# Nanobody design against a Dorea beta-galactosidase C-terminal domain

The target was the C-terminal domain of a Dorea beta-galactosidase.

Target sequence: MVSPQHGHFYAYERTLGNEKLVVACNFTNKEVPCELFEENKGEELITNYKNHVGGILQPYETRVILYK

Starting nanobody (both chains numbered sequentially): DVQLVESGGGLVQPGGSLRLSCAASGRTFSDDIMGWFRQAPGKEREFVVAITSDDITFDAVSLEGRFTISRDNAKNTVYLQINSLRPEDTAVYYCASGSPELLPRLLFPEAWDYWGQGTLVTVSS

A model of the two together, with the target as the first chain:
């Protein structure tokens, strides 16, 4: 029994001076559409997948990208 | 209470490898996220790697896969394998742990609940 508010997806942004940190976590065993990231831009800081698929988060994928 | 004790630091040459250990005591950590941070002279403490209770690993991308975390729940111990060492890897390495709710905030040292005292790794230049 999972709360609908906390669903299976969590994302946030945080401004750090002139930089913006974007974090998204897929807490499910399914692919989730995710268009929060500008591909080929920003600096990816943390990952748990070696290969990413644009436009989605893979099962249990977390992406953390810093945009300058 | 939880006590985390790092060991295995020392002086190494560039290109070498080193394995750090983090012995946990005072409780089991099998449900915790475990991780490693490092702090170089004059720099802020930075995230290196983490591992969940389900053995999912999270890597700092800038470290180019040279840092591998593993855990042995039977020994209540977490390891950090560091390969292809470079002078810029010189730092104090810290073991840390936190609840699974820390996952969206791995980057931030203040989100982690328990810390070791650190072990120094020096890479000659």
């Amino acid at each position: 029994m999972v709360s609908p508010q906390h669903g299976h997806f969590y994302a946030y942004e945080r401004t750090l001076g002139n930089e913006k940190l974007v974090v998204a976590c897929n807490f499910t065993n399914k692919e989730v559409p995710c268009e929060l990231f500008e591909e080929n831009k920003g600096e990816e800081l943390i990952t748990n997948y070696k290969n990413h698929v644009g436009g989605i988060l893979q099962p249990y994928e977390t992406r953390v990208i810093l945009y300058k | 209470d939880v006590q985390l004790v790092e060991s295995g630091g020392g002086l190494v040459q560039p290109g070498g490898s080193l394995r750090l250990s983090c012995a946990a005591s005072g409780r089991t950590f099998s449900d915790d996220i475990m991780g490693w941070f490092r702090q170089a002279p004059g720099k802020e403490r930075e995230f290196v790697v983490a591992i969940t209770s389900d053995d999912i690993t999270f890597d700092a991308v800038s470290l180019e896969g040279r840092f591998t975390i593993s855990r042995d729940n039977a020994k209540n111990t977490v390891y950090l394998q560091i390969n292809s060492l470079r002078p810029e890897d010189t730092a104090v390495y810290y073991c840390a742990s936190g609840s699974p709710e820390l996952l969206p905030r791995l980057l931030f040292p203040e989100a982690w609940d328990y810390w070791g005292q650190g072990t120094l790794v020096t890479v000659s230049s």

All structures and binding effects described here were computed, not measured.

## CDR3 and the target's aromatic surface

Round 1 made the change Arg105Phe in the binder's CDR3, where the arginine only grazed target Tyr12. Computed binding went up, and the variant became the parent sequence. Phe105 packed against target Tyr10 and Tyr12, which probably suited an aromatic ring better than a flexible, charged chain.

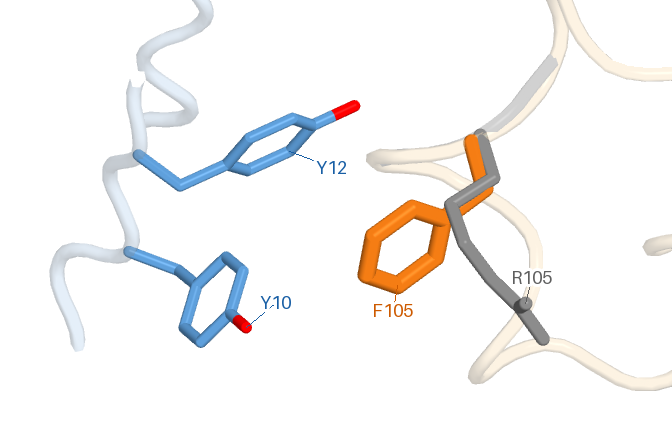
Arg105Phe beside target Tyr10 and Tyr12, with the old side chain in gray, the new one in orange and target residues in blue. Dashes in these pictures mark polar contacts in a single prediction; the description keeps to bonds found in a majority of the models.

Round 2 tested Phe108Tyr, at a CDR3 residue lying against target Arg14 and Leu21. The variant underperformed in silico. Tyr108 kept Arg14 but lost Leu21, suggesting that the added hydroxyl shifted the ring away from its nonpolar partner.

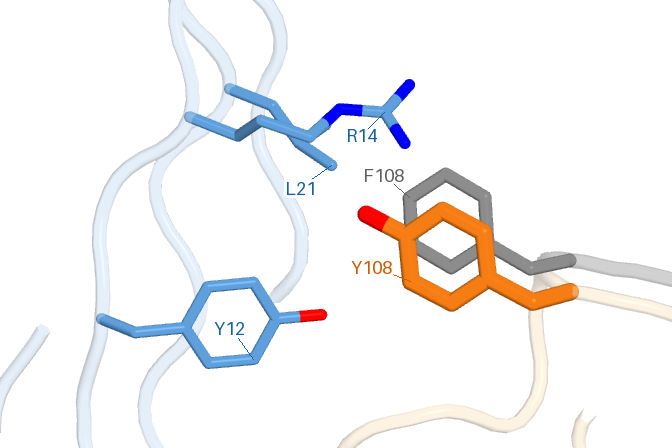
Phe108Tyr with target Tyr12, Arg14 and Leu21.

In round 3, Pro104Leu replaced a CDR3 proline that packed against target Tyr10 and Cys25 and hydrogen-bonded through its backbone to Tyr12. Computed binding fell sharply. Leu104 kept these contacts and added packing on Tyr12, but binder Phe105 lost target Tyr10. Proline's compact, rigid ring may have helped position the loop.

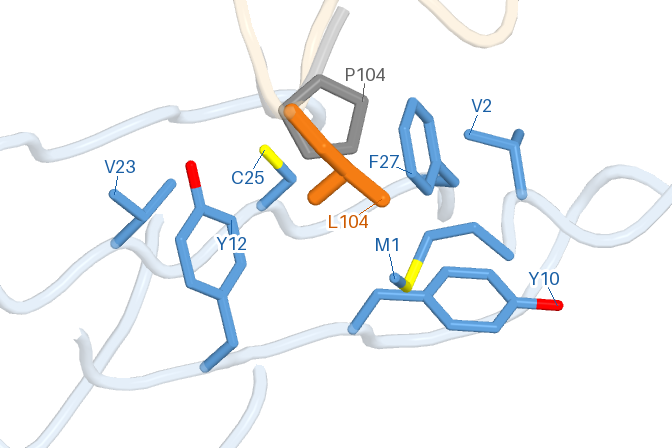
Pro104Leu among target Tyr10, Tyr12, Val23, Cys25 and Phe27.

Round 4 exchanged the same proline for a small polar residue with Pro104Ser. This was a much poorer predicted binder. Ser104 retained only the hydrogen bond, and binder Ile56 in CDR2 lost target Asn48 and Tyr60. Serine presumably supplied neither proline's nonpolar surface nor its rigidity.

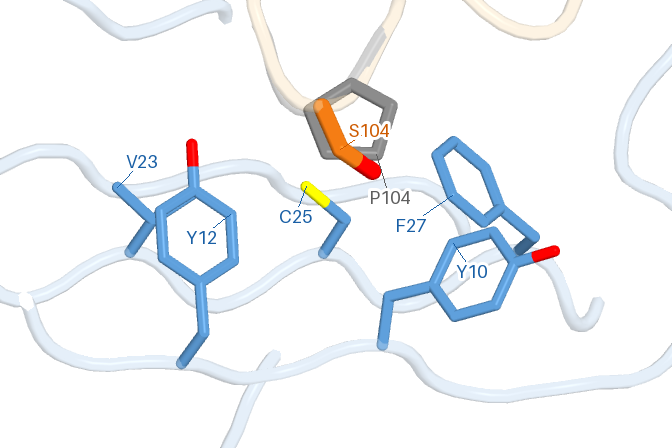
Pro104Ser among target Tyr10, Tyr12, Val23, Cys25 and Phe27.

Round 5 combined Asp59Asn/Leu103Phe/Phe105Thr. Asp59 in CDR2 had formed a backbone hydrogen bond with target Thr47, while Leu103 touched target Phe27 and Phe105 touched the tyrosine pair. The variant underperformed badly in silico and could not be placed reliably on the target. Removing the ring at 105 may have contributed, but the changes were not separated.

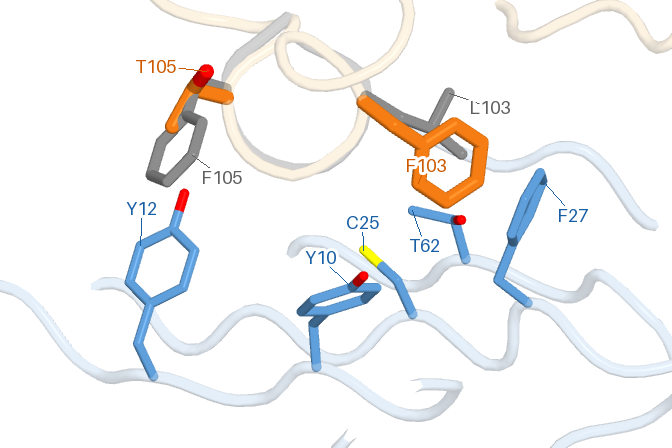
Leu103Phe/Phe105Thr with target Tyr10, Tyr12, Cys25, Phe27 and Thr62.

## CDR3 and the patches around target Leu21 and Phe27

Round 6 introduced Leu107Arg, where the CDR3 leucine rested on target Leu21 and Ile46. Computed binding dropped steeply. Arg107 touched Leu21 and Leu45 but no longer Ile46, and its charge was probably ill suited to these aliphatic neighbors.

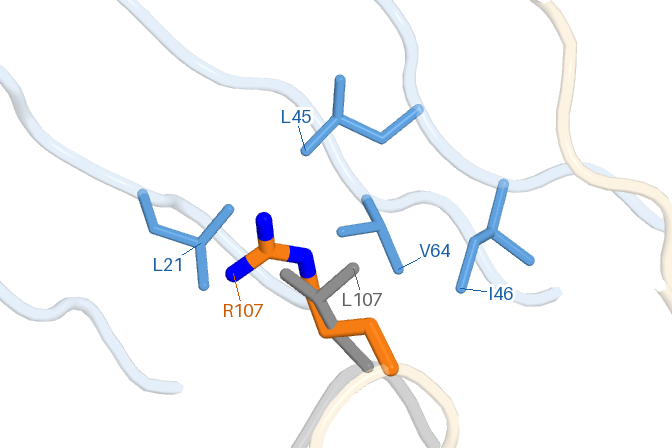
Leu107Arg with target Leu21, Leu45, Ile46 and Val64.

Round 7 placed charges in CDR3 with Pro100Asp/Leu103Glu/Pro104Lys. Pro100 had brushed target Val2, Leu103 had touched Phe27, and Pro104 had engaged Tyr10, Tyr12 and Cys25. The result was a poorer predicted binder. Asp100 made no stable contact, and Glu103 stayed on Phe27. Lys104 kept Tyr10 and the hydrogen bond but traded Cys25 for Phe27. The largely nonpolar surface may have disfavored charges, though no single change could be blamed.

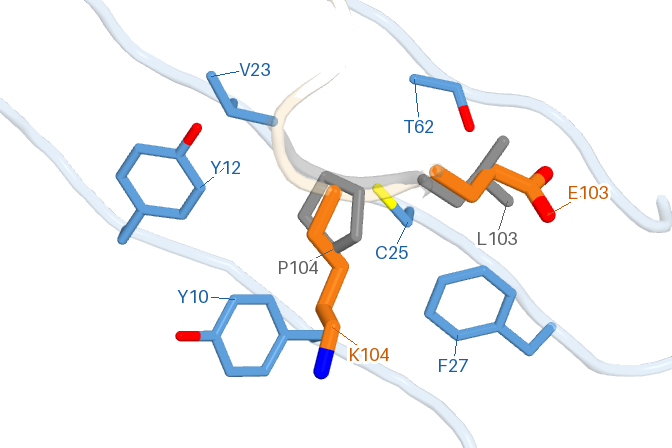
Leu103Glu/Pro104Lys with target Tyr10, Tyr12, Val23, Cys25, Phe27 and Thr62.

In round 8, Glu101Gly removed a CDR3 side chain that only skimmed target Val2. Computed binding was essentially unchanged, and the change was not kept. Gly101 had no lasting contact, so the glutamate had apparently contributed little.

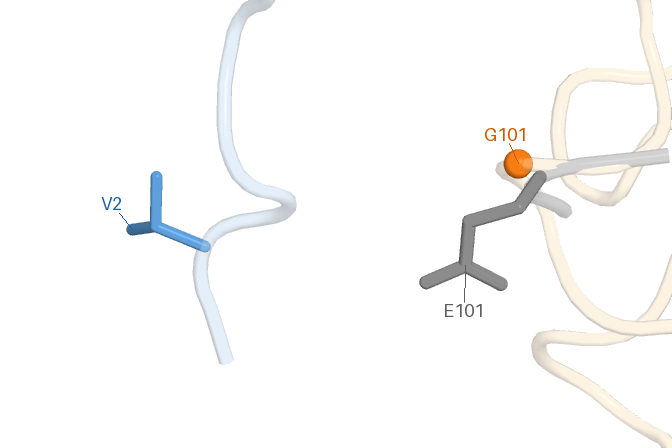
Glu101Gly near target Val2.

Round 9 applied Thr52Ser/Leu103Ile/Ala111Ser across CDR2 and CDR3. Of the old residues, only Leu103 steadily touched the target, at Phe27. The variant outperformed the parent sequence in silico and replaced it. Ile103 stayed on Phe27, and neither serine made a stable contact. Binder Pro104 gained target Phe27, while binder Phe58 lost target Ile46. A subtle reseating of the loops was plausible, but the credit could not be assigned to one change.

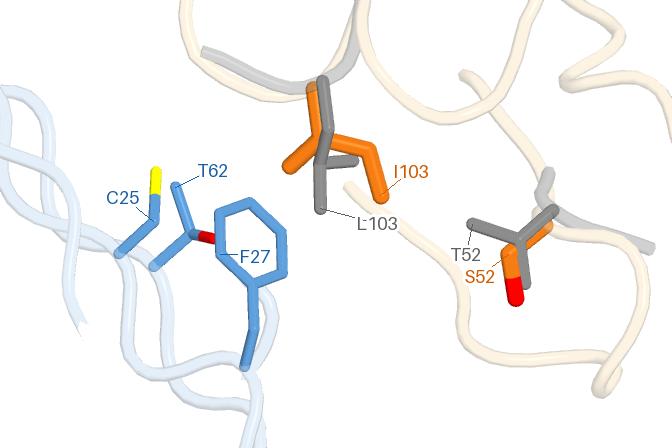
Thr52Ser/Leu103Ile with target Cys25, Phe27 and Thr62.

Round 10 tried Phe108Ile at the ring contacting target Arg14 and Leu21. Computed binding went down. Ile108 scarcely reached Arg14, and both it and binder Leu107 were out of contact with Leu21. Together with round 2, this suggested that the site preferred a long, flat, fully nonpolar side chain.

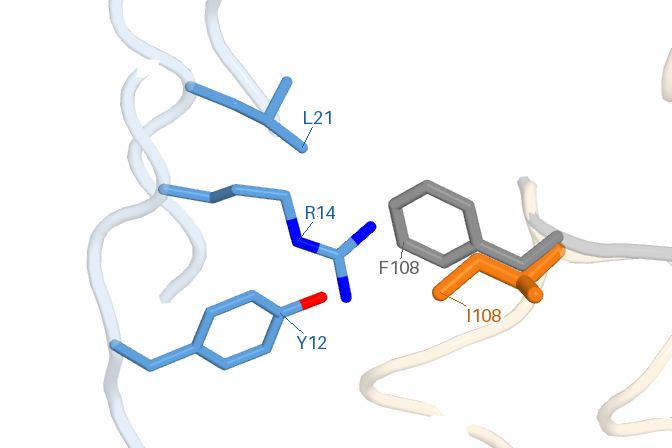
Phe108Ile with target Tyr12, Arg14 and Leu21.

## CDR2 and CDR3 across the interface

In round 11, Phe58Gly removed a CDR2 ring that packed against target Asn48 and Thr62. The variant underperformed by a wide margin in silico. Gly58 made only glancing contact with target Ile46, Thr47 and Asn48, probably leaving the ring's space unfilled and the loop more flexible.

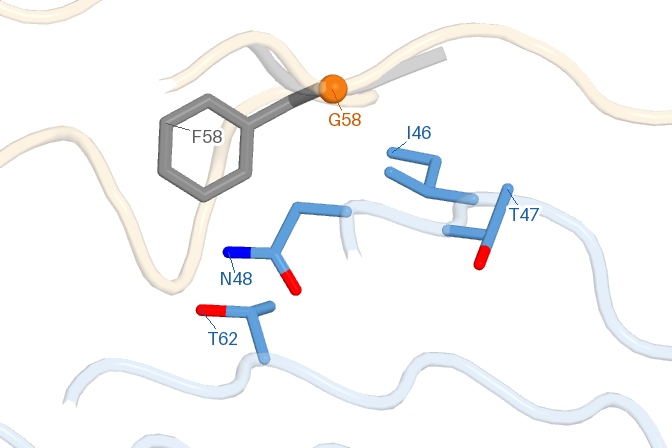
Phe58Gly with target Ile46, Thr47, Asn48 and Thr62.

Round 12 made the CDR3 changes Ile103Leu/Glu110Gly/Asp113Leu. Ile103 had touched target Phe27, whereas the acidic residues had no steady partner on the target. Computed binding declined. Leu103 still met Phe27 and the other two stayed off the interface, so the contacts did not explain the result.

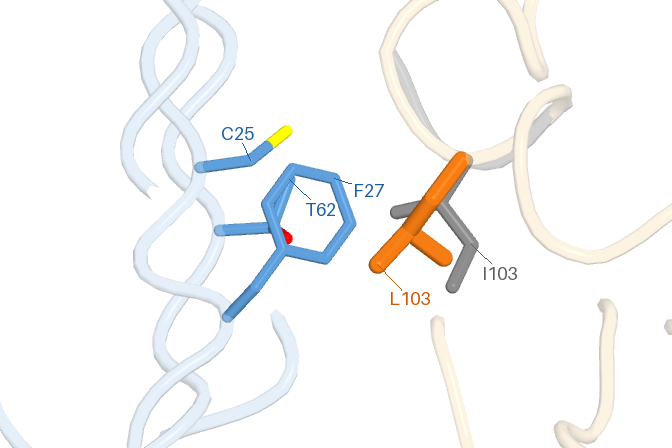
Ile103Leu with target Cys25, Phe27 and Thr62.

Round 13 combined Phe58Gln/Pro104Gly/Phe105Ala. The old residues had together covered target Asn48, Thr62, Tyr10, Tyr12, Cys25 and Phe27. A far poorer predicted binder resulted, with no dependable binding orientation. Stripping rings from both loops at once probably removed too much packing.

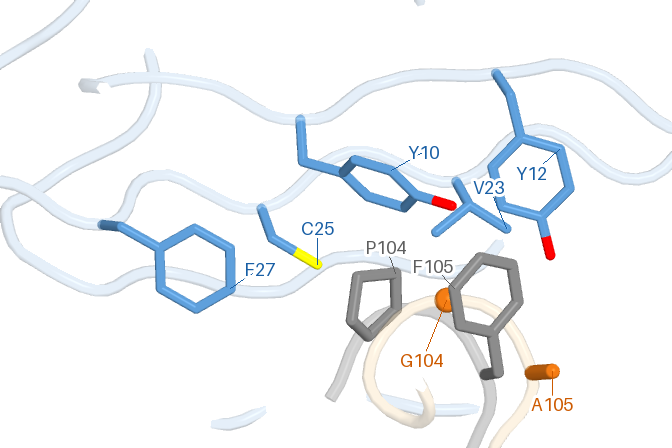
Pro104Gly/Phe105Ala with target Tyr10, Tyr12, Val23, Cys25 and Phe27.

Round 14 tested Gly98Leu at a CDR3 position with no persistent target contact. It underperformed in silico. Leu98 also stayed clear of the target, although binder Pro104 gained packing on target Tyr12. The contacts offered no explanation, but the loop may have needed glycine's small size or backbone freedom.

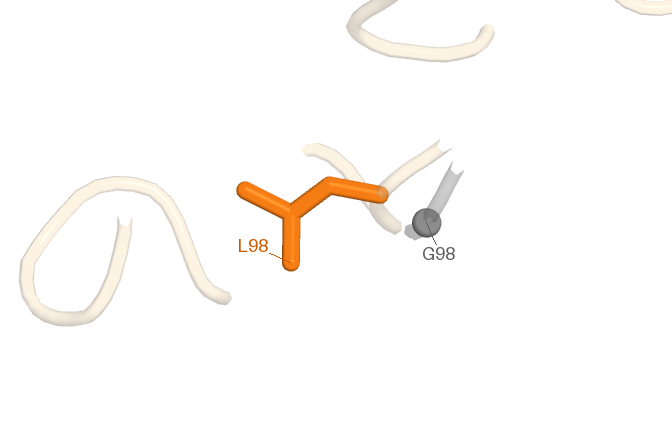
Gly98Leu, with no target residue close enough to be drawn.

Round 15 introduced Ile56Tyr/Ile103Arg/Leu107Trp. Ile56 had packed against target Asn48 and Tyr60, Ile103 against Phe27, and Leu107 against Leu21, Ile46 and Val64. Computed binding went down greatly, and the modelled complex was uncertain. The larger side chains may have crowded sites suited to aliphatic residues.

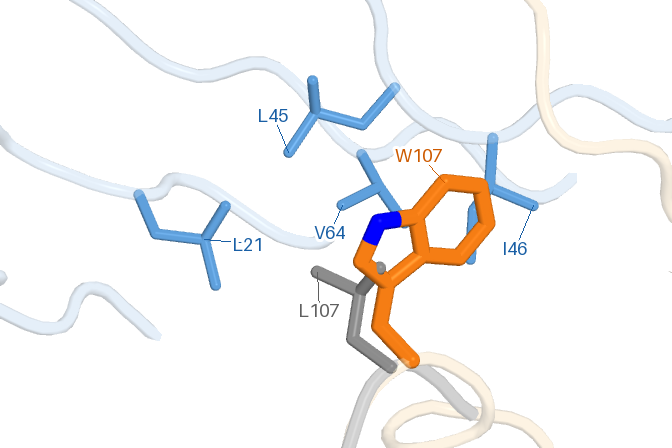
Leu107Trp, laid onto the parent sequence's pose, with target Leu21, Leu45, Ile46 and Val64.

In round 16, Ile103Leu/Pro104Gly/Phe108Val altered the residues facing target Phe27, the Tyr10/Tyr12/Cys25 patch and the Arg14/Leu21 pair. The variant was a much poorer predicted binder, and no convincing arrangement emerged. This was consistent with the earlier losses from single changes at 104 and 108.

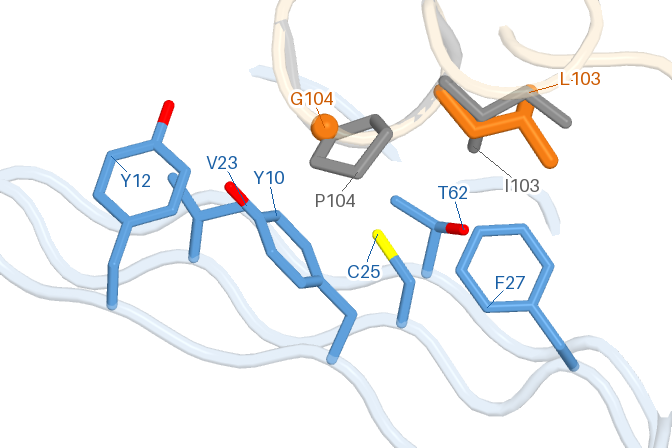
Ile103Leu/Pro104Gly with target Tyr10, Tyr12, Val23, Cys25, Phe27 and Thr62.

Round 17 applied Leu102Gly/Ile103Leu/Phe105Arg. Leu102 had no regular target contact, Ile103 touched Phe27, and Phe105 touched Tyr10 and Tyr12. It underperformed severely in silico. Gly102 stayed off the target and Leu103 kept Phe27, while Arg105 held Tyr12 without Tyr10. Binder Phe58 regained target Ile46. Reversing round 1 probably accounted for part of the loss.

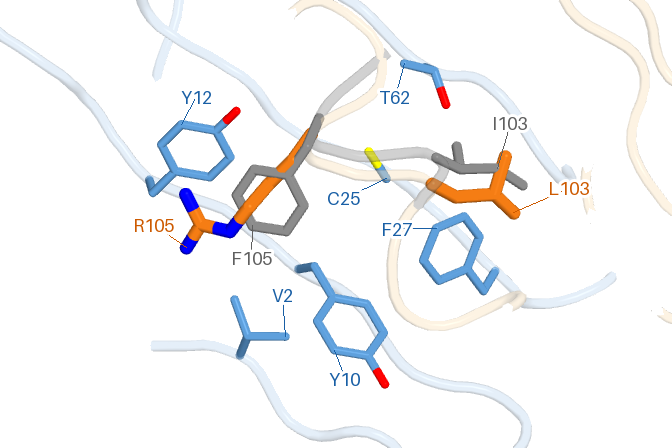
Ile103Leu/Phe105Arg with target Val2, Tyr10, Tyr12, Cys25, Phe27 and Thr62.

## CDR2 and the target segment around Thr47

Round 18 tested Asp59Asn alone, at the residue whose backbone hydrogen-bonded to that of target Thr47. Computed binding held about level, and the parent sequence was retained. Asn59 preserved the bond, which did not involve the side chain. The loss in round 5 therefore more likely arose from the changes at 103 and 105.

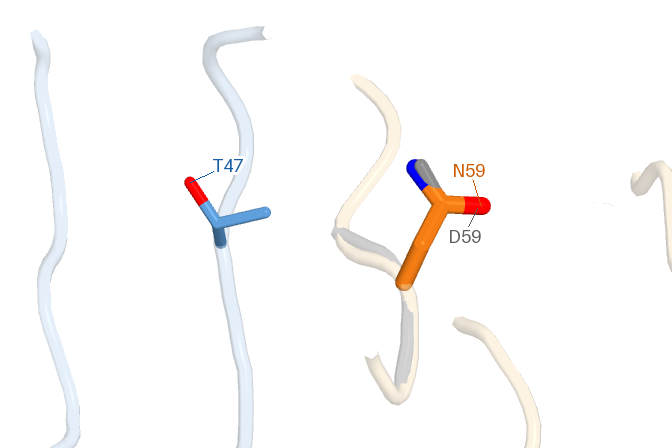
Asp59Asn beside target Thr47.

Round 19 replaced the same backbone-bonded aspartate through Asp59Trp. The variant was a better predicted binder and was carried forward. Trp59 kept the hydrogen bond and added packing against target Thr47, Asn48, Tyr49 and Lys50. Its broad indole ring apparently covered surface that aspartate and asparagine had left unused.

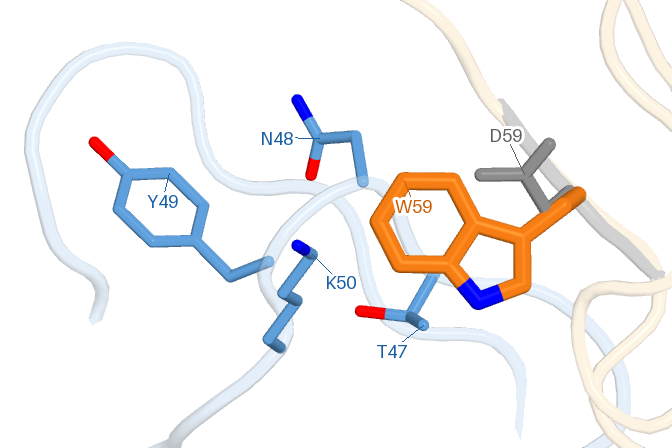
Asp59Trp with target Thr47, Asn48, Tyr49 and Lys50.

## The resulting interface

The best design came from round 19 and carried Thr52Ser/Asp59Trp/Leu103Ile/Arg105Phe/Ala111Ser. It far outperformed the starting nanobody in silico, and its interface was predicted with confidence.

Final sequence: DVQLVESGGGLVQPGGSLRLSCAASGRTFSDDIMGWFRQAPGKEREFVVAISSDDITFWAVSLEGRFTISRDNAKNTVYLQINSLRPEDTAVYYCASGSPELIPFLLFPESWDYWGQGTLVTVSS

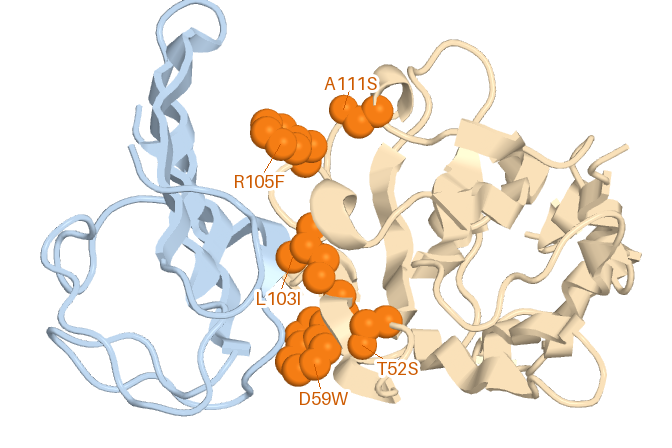
The final complex, with the target in pale blue, the binder in pale orange and side chains that differ from the start as orange spheres.

In the binder's CDR3, the predictions favored a largely nonpolar surface. Proline at 104 and phenylalanine at 105 suited the target patch around Tyr10, Tyr12 and Cys25. Leucine at 107 fitted target Leu21 and Ile46, and phenylalanine at 108 spanned Arg14 and Leu21. Isoleucine at 103 served against target Phe27, although it was never tested alone.

In CDR2, the predictions favored large aromatic rings: Phe58 against target Asn48 and Thr62, and Trp59 along target Thr47 to Lys50. Binder Ile56 packed against target Asn48 and Tyr60. Framework Phe47 and Val61 and CDR3 Leu106, none of which was varied, converged on target Ile46. Binder residues 59 and 61 also formed backbone hydrogen bonds with target Thr47 and Leu45.

The predictions disfavored replacing binder Pro104, removing the ring at 58, using tyrosine or isoleucine at 108, placing arginine at 105 or 107, and putting leucine at 98. Overall, they favored preserving the nonpolar core and adding aromatic rings where an existing side chain left nearby target surface uncovered.